# Fitting a nanobody to a Nostoc DUF4440 protein

The surface our nanobody covers is built from strands, helices and loops, with hydrophobic side chains lying among polar and acidic ones. It belongs to a DUF4440 domain-containing protein from Nostoc.

Here is the target: MEITLIEQLEERLRQAMLKNDVSTLEELIANDLVFTTHTGELIDKQTDLEAHRSPIQKLVLLQAQQQRVQLYGNTAVVTVKMEVAGTLEGKAFAGIYRYTRVWASQPQENWQVVAGHVSEVL

And here is the starting nanobody: QVQLVESGGGLVQAGGSLRLSCAASGFTGIILSTHWYRQAPGKEREWVAAIYTGGGSTHYADSVKGRFTISRDNAKNTVYLQMNSLKPEDTAVYYCNVRVLLGTQPSAGYWGQGTQVTVSA

Predicted complex (target, then binder):
């Protein structure tokens, strides 16, 4: 049951990212989010939301592969490989990335992403 | 449209100072970090300094620590490299590199065209 819930939340997150659905992202992402990148950046919730509001970039592909969910009480650790493509000012970009996300159960059984990391694959 | 323009290079005597600028336009809201690199003739490009948007932290190569200061003016979307106590070994083309958030991942980075710094003995 809880693994299926996390898989559904991951799908909601993926669709929200693909469609730049900032309202859904605000719901799914914790206010104290800590997200890191393979190049050493720290990304907080506001930075992530602002990128999805940007008028100059758009995702056209965000496809999940090899998703795994592990439950640890009130937390879940998800790893997933993502094929990503989009445009920045009309110029194409594409790549393959591996994400680790930590979901935590908040008050009222509301699960949110509290931490994560992304690295480029290849 | 996005654009990176470095400026502020030039010829200076050893012990002197220069301030480089990296002006980023069109990147509002997606910049994760800004880096300065340099490349001397016949050498590989070398990392010099970085400033991160999240947390605002700054980092320096050992060779420039204490002499160079990186800073950001958010109103102008411009990153500066203040270079003091310059040495002939600092002679290089200095490049700005901006890493951006593309969806949910960082880019490999965008490069400026570079600005020449020449430090005479």

Every structure and every shift in binding here comes from computation, not experiment. Residues are numbered sequentially along each chain, without an antibody scheme. Mutations are always in the binder, and we compare each design with the parent sequence, meaning the best so far.

## 1. L32P/S33T

We begin in CDR1, where L32 rests against target E41 and I43, and S33 hydrogen-bonds to E41. With proline and threonine there, predicted affinity decreases. No reliable bound pose emerges. Proline may distort the loop, but we cannot separate the two mutations.

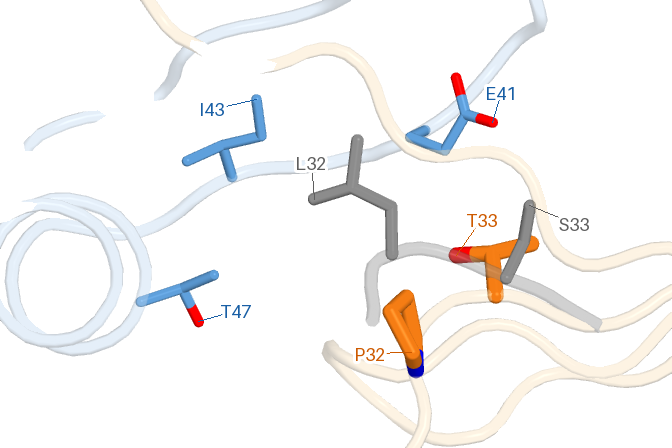
L32P/S33T beside target E41, I43 and T47, with old side chains gray, new ones orange and target residues blue. Each close-up shows one of several predicted models, with close polar atoms joined by dashes; the description keeps to bonds found in a majority of the models.

## 2. L32W/L101F

Now two leucines become aromatic: L32, and L101 in CDR3, which touches target I43, T47 and A51. The pair is predicted to be deleterious. The binder's placement becomes uncertain, perhaps because larger rings crowd the surface around target I43.

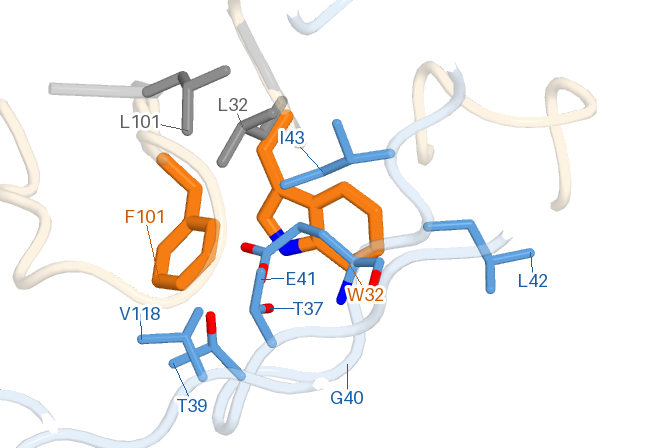
L32W/L101F with target T39, E41 and I43.

## 3. R99L/L102P

In CDR3, R99 only grazes target T39 and E41, while L102 leans on target L88 and F93. This design is inferior by the score and has no convincing pose. Proline could remove hydrophobic contact and bend the loop, though either mutation might contribute.

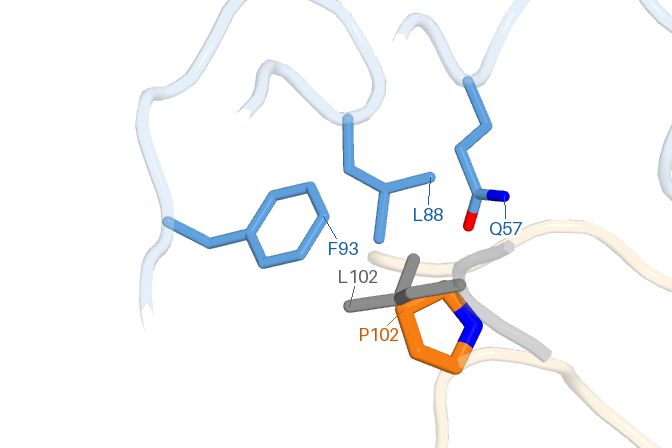
L102P near target Q57, L88 and F93.

## 4. G29L/G55D

These glycines, in CDR1 and CDR2 respectively, make no lasting contact with the target. When both are replaced, predicted affinity increases, and this becomes the parent sequence.

L29 now reaches target I56 and L88, while D55 makes no steady contact. Elsewhere, binder T104 picks up target L62, and binder L102 loses target L88. Covering a hydrophobic patch with leucine is a plausible explanation, although neither mutation is tested alone.

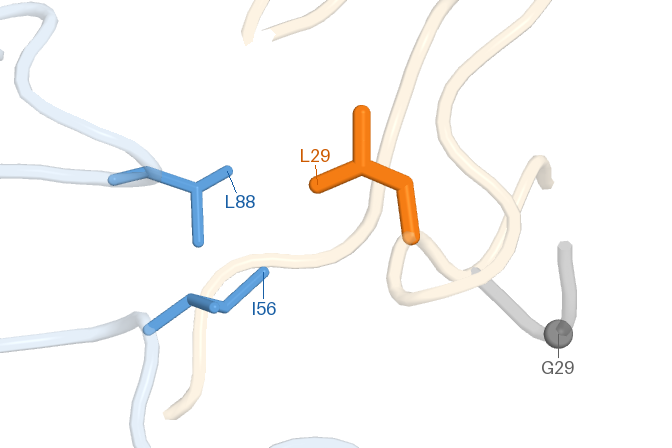
G29L beside target I56 and L88.

## 5. S107R

S107 in CDR3 hydrogen-bonds to target T39. Arginine here is expected to reduce affinity sharply. The complex cannot be modelled reliably; a long, charged side chain probably overfills the space serine occupies.

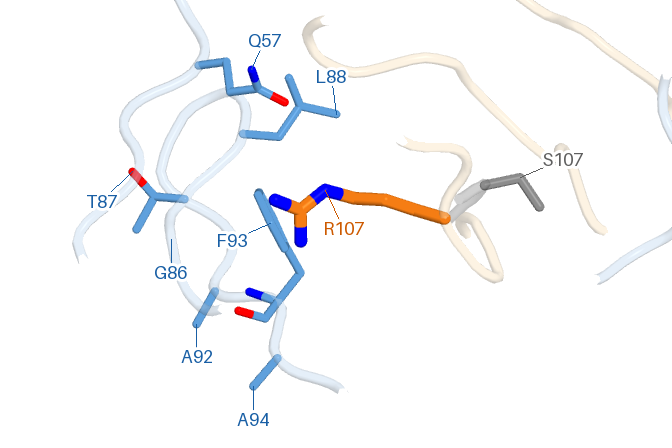
S107R with target Q57, L88 and F93.

## 6. T104D

T104, also in CDR3, sits against target L59, L62 and V84, with a backbone hydrogen bond to target Y99. With aspartate, predicted affinity decreases steeply. No dependable pose remains, and the likely problem is burying a negative charge among hydrophobic side chains.

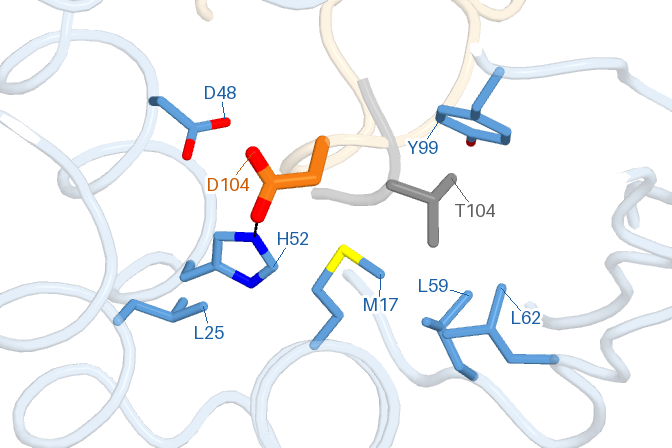
T104D amid target M17, L59, L62 and Y99.

## 7. S107H

We return to the serine that bonds to target T39, this time with histidine. The design is far inferior by the score, and its pose is unresolved. Histidine and arginine differ chemically but both exceed serine in size, which suggests limited room.

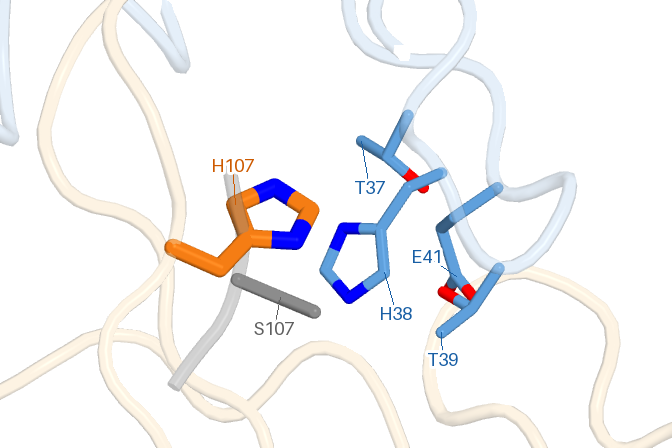
S107H near target H38, T39 and E41.

## 8. L32H/Y110W

L32 contacts target E41 and I43, and Y110, at the end of CDR3, lies against target L88 and K91. Together these mutations are predicted to be strongly deleterious. Either new ring might fit poorly, but without a trustworthy pose we cannot say which.

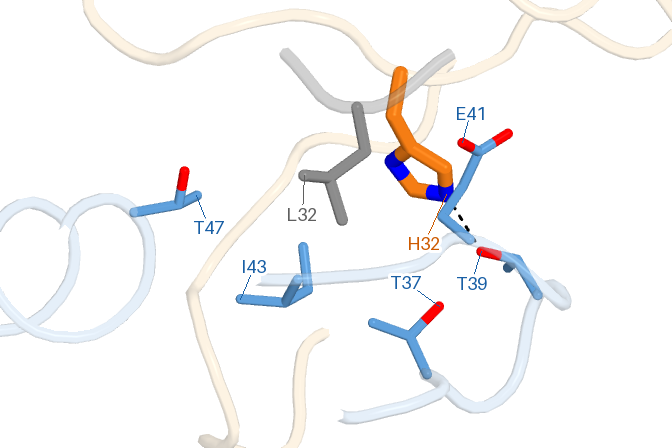
L32H beside target E41, I43 and T47.

## 9. Y110Q

Here Y110 alone changes, exchanging the ring that meets target L88 and K91 for a polar amide. Predicted affinity decreases. No clear binding arrangement emerges; presumably glutamine makes a poorer partner for the target's leucine.

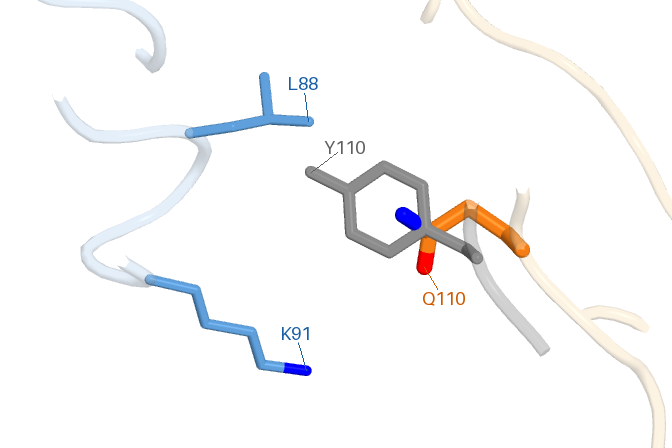
Y110Q with target L88 and K91.

## 10. R99Y/Y110A

This design cuts that same tyrosine back to alanine and also replaces R99, which brushes target H38, T39 and E41. It is expected to reduce affinity greatly, and the binder has no settled position. Losing hydrophobic cover of target L88 would fit the glutamine result, although the added ring at 99 could also interfere.

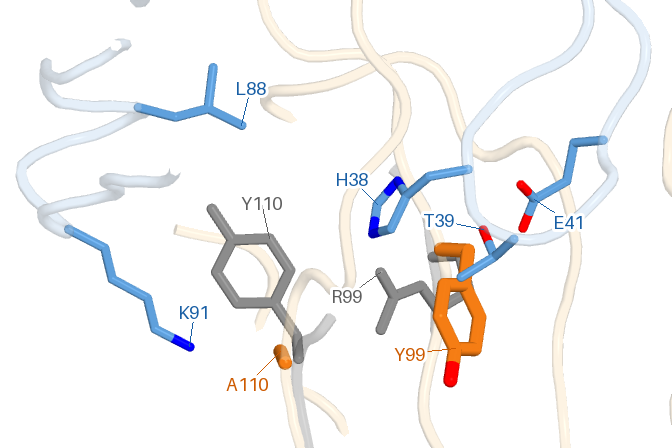
R99Y/Y110A with target T39, E41, L88 and K91.

## 11. I30V/A108Y

I30 in CDR1 touches E50 and A51 on a target helix, whereas A108 in CDR3 has no consistent partner. The combination is predicted to be beneficial, and we carry both mutations forward.

V30 keeps only target E50, and Y108 settles against target L88 and F93. Binder V2 and L102 regain target E89 and L88, respectively, while L32 loses target I43 and Y110 loses target K91. An aromatic ring on the hydrophobic patch seems the likelier source of the gain, but valine may contribute.

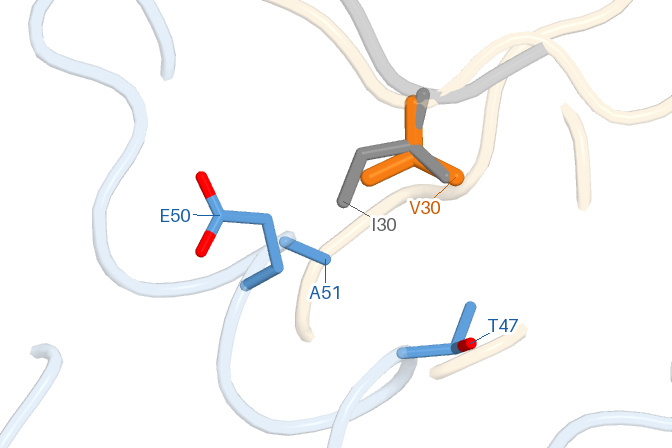
I30V beside target T47, E50 and A51.

## 12. R99T/L102N

In the new parent sequence, R99 contacts target T39, and L102 lies on target L88 and F93. With threonine and asparagine, predicted affinity decreases markedly. There is no credible pose to inspect. Both designs that replace L102 fare worse, suggesting its hydrophobic side chain matters, although both also alter R99.

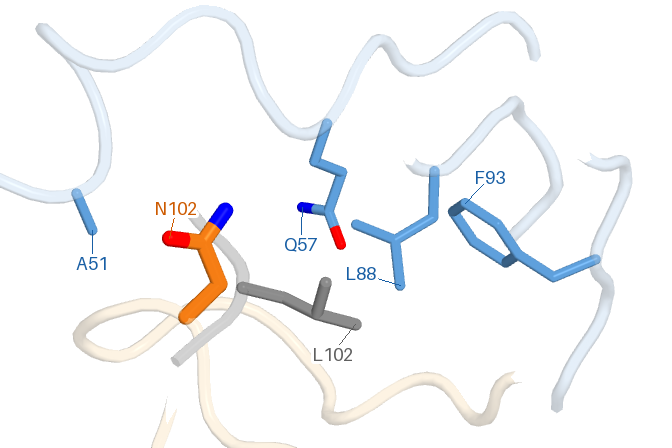
L102N near target Q57, L88 and F93.

## 13. P106L

P106 in CDR3 touches target Y97. Leucine is expected to enhance affinity, and it joins the parent sequence.

L106 keeps that contact and extends to target H38, V84 and V118. Binder Q105 gains target I43, while R99 slips from target T39 and T104 from target L62. Leucine probably fills a largely hydrophobic space beyond proline's reach, and a freer backbone may help too.

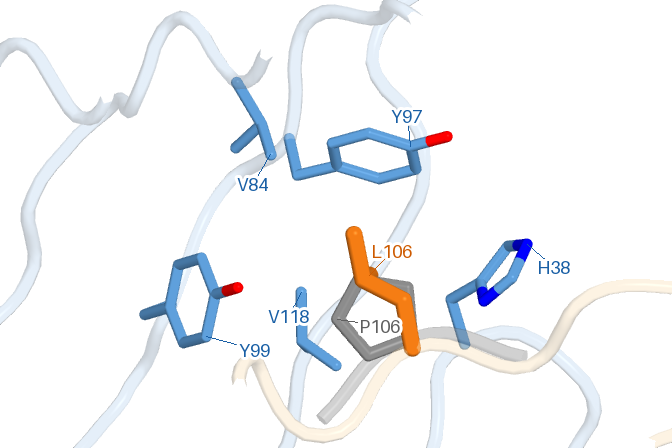
P106L among target H38, V84, Y97 and V118.

## 14. S107A/Y110L

S107 hydrogen-bonds to target T39 and, through its backbone, to target H38; Y110 rests on target L88. The pair is predicted to be neutral, so the parent sequence stays.

A107 preserves the backbone bond and sits against target T39, while L110 only skims target L88. Small size appears more important than the hydroxyl at 107, though the mutations could offset each other.

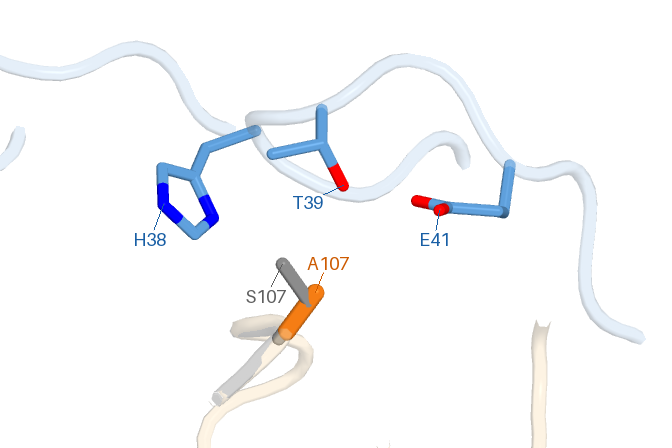
S107A beside target H38, T39 and E41.

## 15. L32F

L32 now contacts just target E41, and we change it alone to phenylalanine. This design is far inferior by the score.

Yet F32 touches both E41 and I43. Binder R99 gains a salt bridge and S107 a hydrogen bond to target E41, and L102 reaches target Q57. Meanwhile, binder Y52 loses target E41, and Y108 loses target F93. The ring may shift the interface unfavorably, but these contacts do not explain so large a drop.

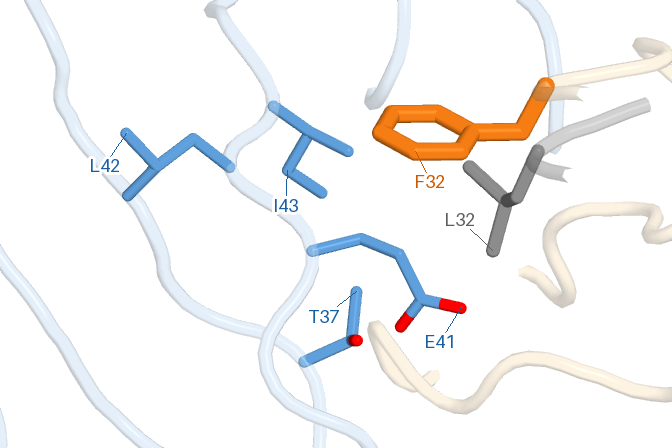
L32F with target T37, E41 and I43.

## 16. R99L/T104M

R99 scarcely reaches target T39 and E41. T104 contacts target M17 and L59, with its backbone bonded to target Y99. Predicted affinity is essentially unchanged, and neither mutation is kept.

L99 meets target T39, and M104 adds packing with target L62 and Y99, plus a backbone bond to target H52. CDR1 gains contacts too, but binder Q1 and G103 lose backbone hydrogen bonds, possibly cancelling the gains. The site around 104 seems to accept hydrophobic bulk more readily than charge.

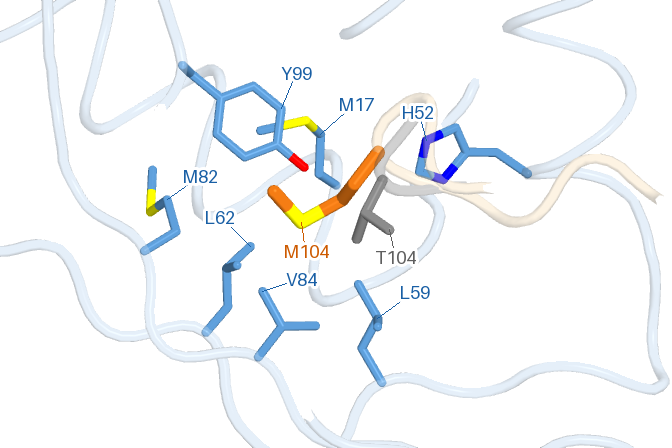
T104M amid target M17, H52, L59, L62 and Y99.

## 17. S33A

Alanine removes the hydroxyl that links S33 to target E41. The mutation is predicted to be neutral and is not retained. That hydrogen bond disappears, as does the one from binder Q1 to target E89. Perhaps water satisfies these groups about equally well.

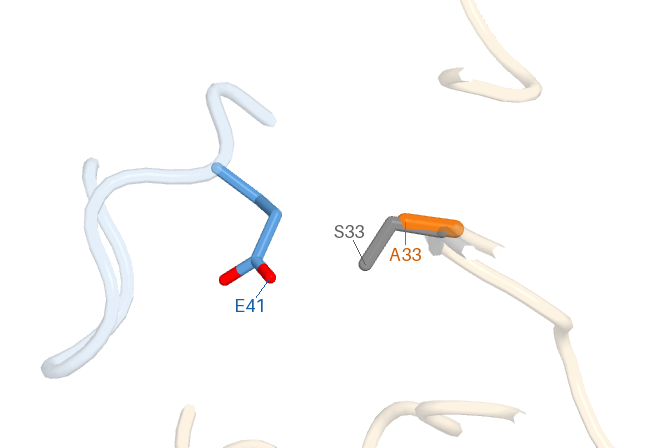
S33A beside target E41.

## What this target wants

The best design comes from design 13 and carries G29L/I30V/G55D/P106L/A108Y. It is far superior to the start by the score, with moderate confidence in its modelled interface.

Its sequence is: QVQLVESGGGLVQAGGSLRLSCAASGFTLVILSTHWYRQAPGKEREWVAAIYTGDGSTHYADSVKGRFTISRDNAKNTVYLQMNSLKPEDTAVYYCNVRVLLGTQLSYGYWGQGTQVTVSA

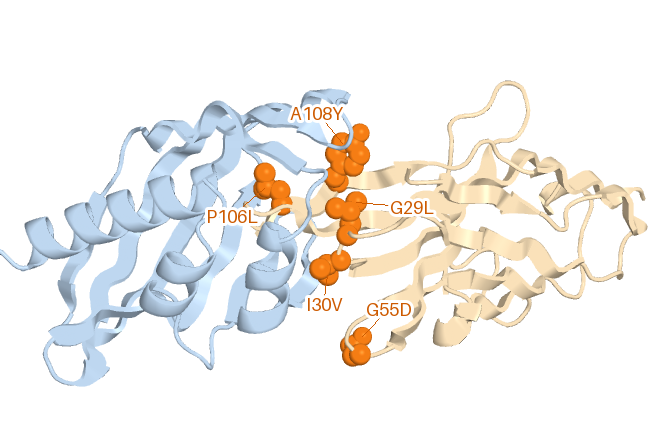
The final complex, with the target pale blue, the binder pale orange and side chains that differ from the start as orange spheres.

CDR3 carries most of the interface. L101 covers target I43, T47 and A51, Q105 hydrogen-bonds to target D48, and binder G103, T104 and S107 supply backbone hydrogen bonds.

Around this core, the predictions favor hydrophobic coverage. Leucine at 106, facing target V84, Y97 and V118, has the clearest support. Binder L29, L102, Y108 and Y110 cluster around target L88, although the evidence for the first three comes from paired mutations. The predictions also favor a small residue at 107, an uncharged one such as threonine or methionine at 104, and leucine at 32, while the hydroxyl at 33 looks dispensable.

They argue against rings at 32, bulk at 107, aspartate at 104 and glutamine at 110, and, less certainly, against proline or asparagine at 102.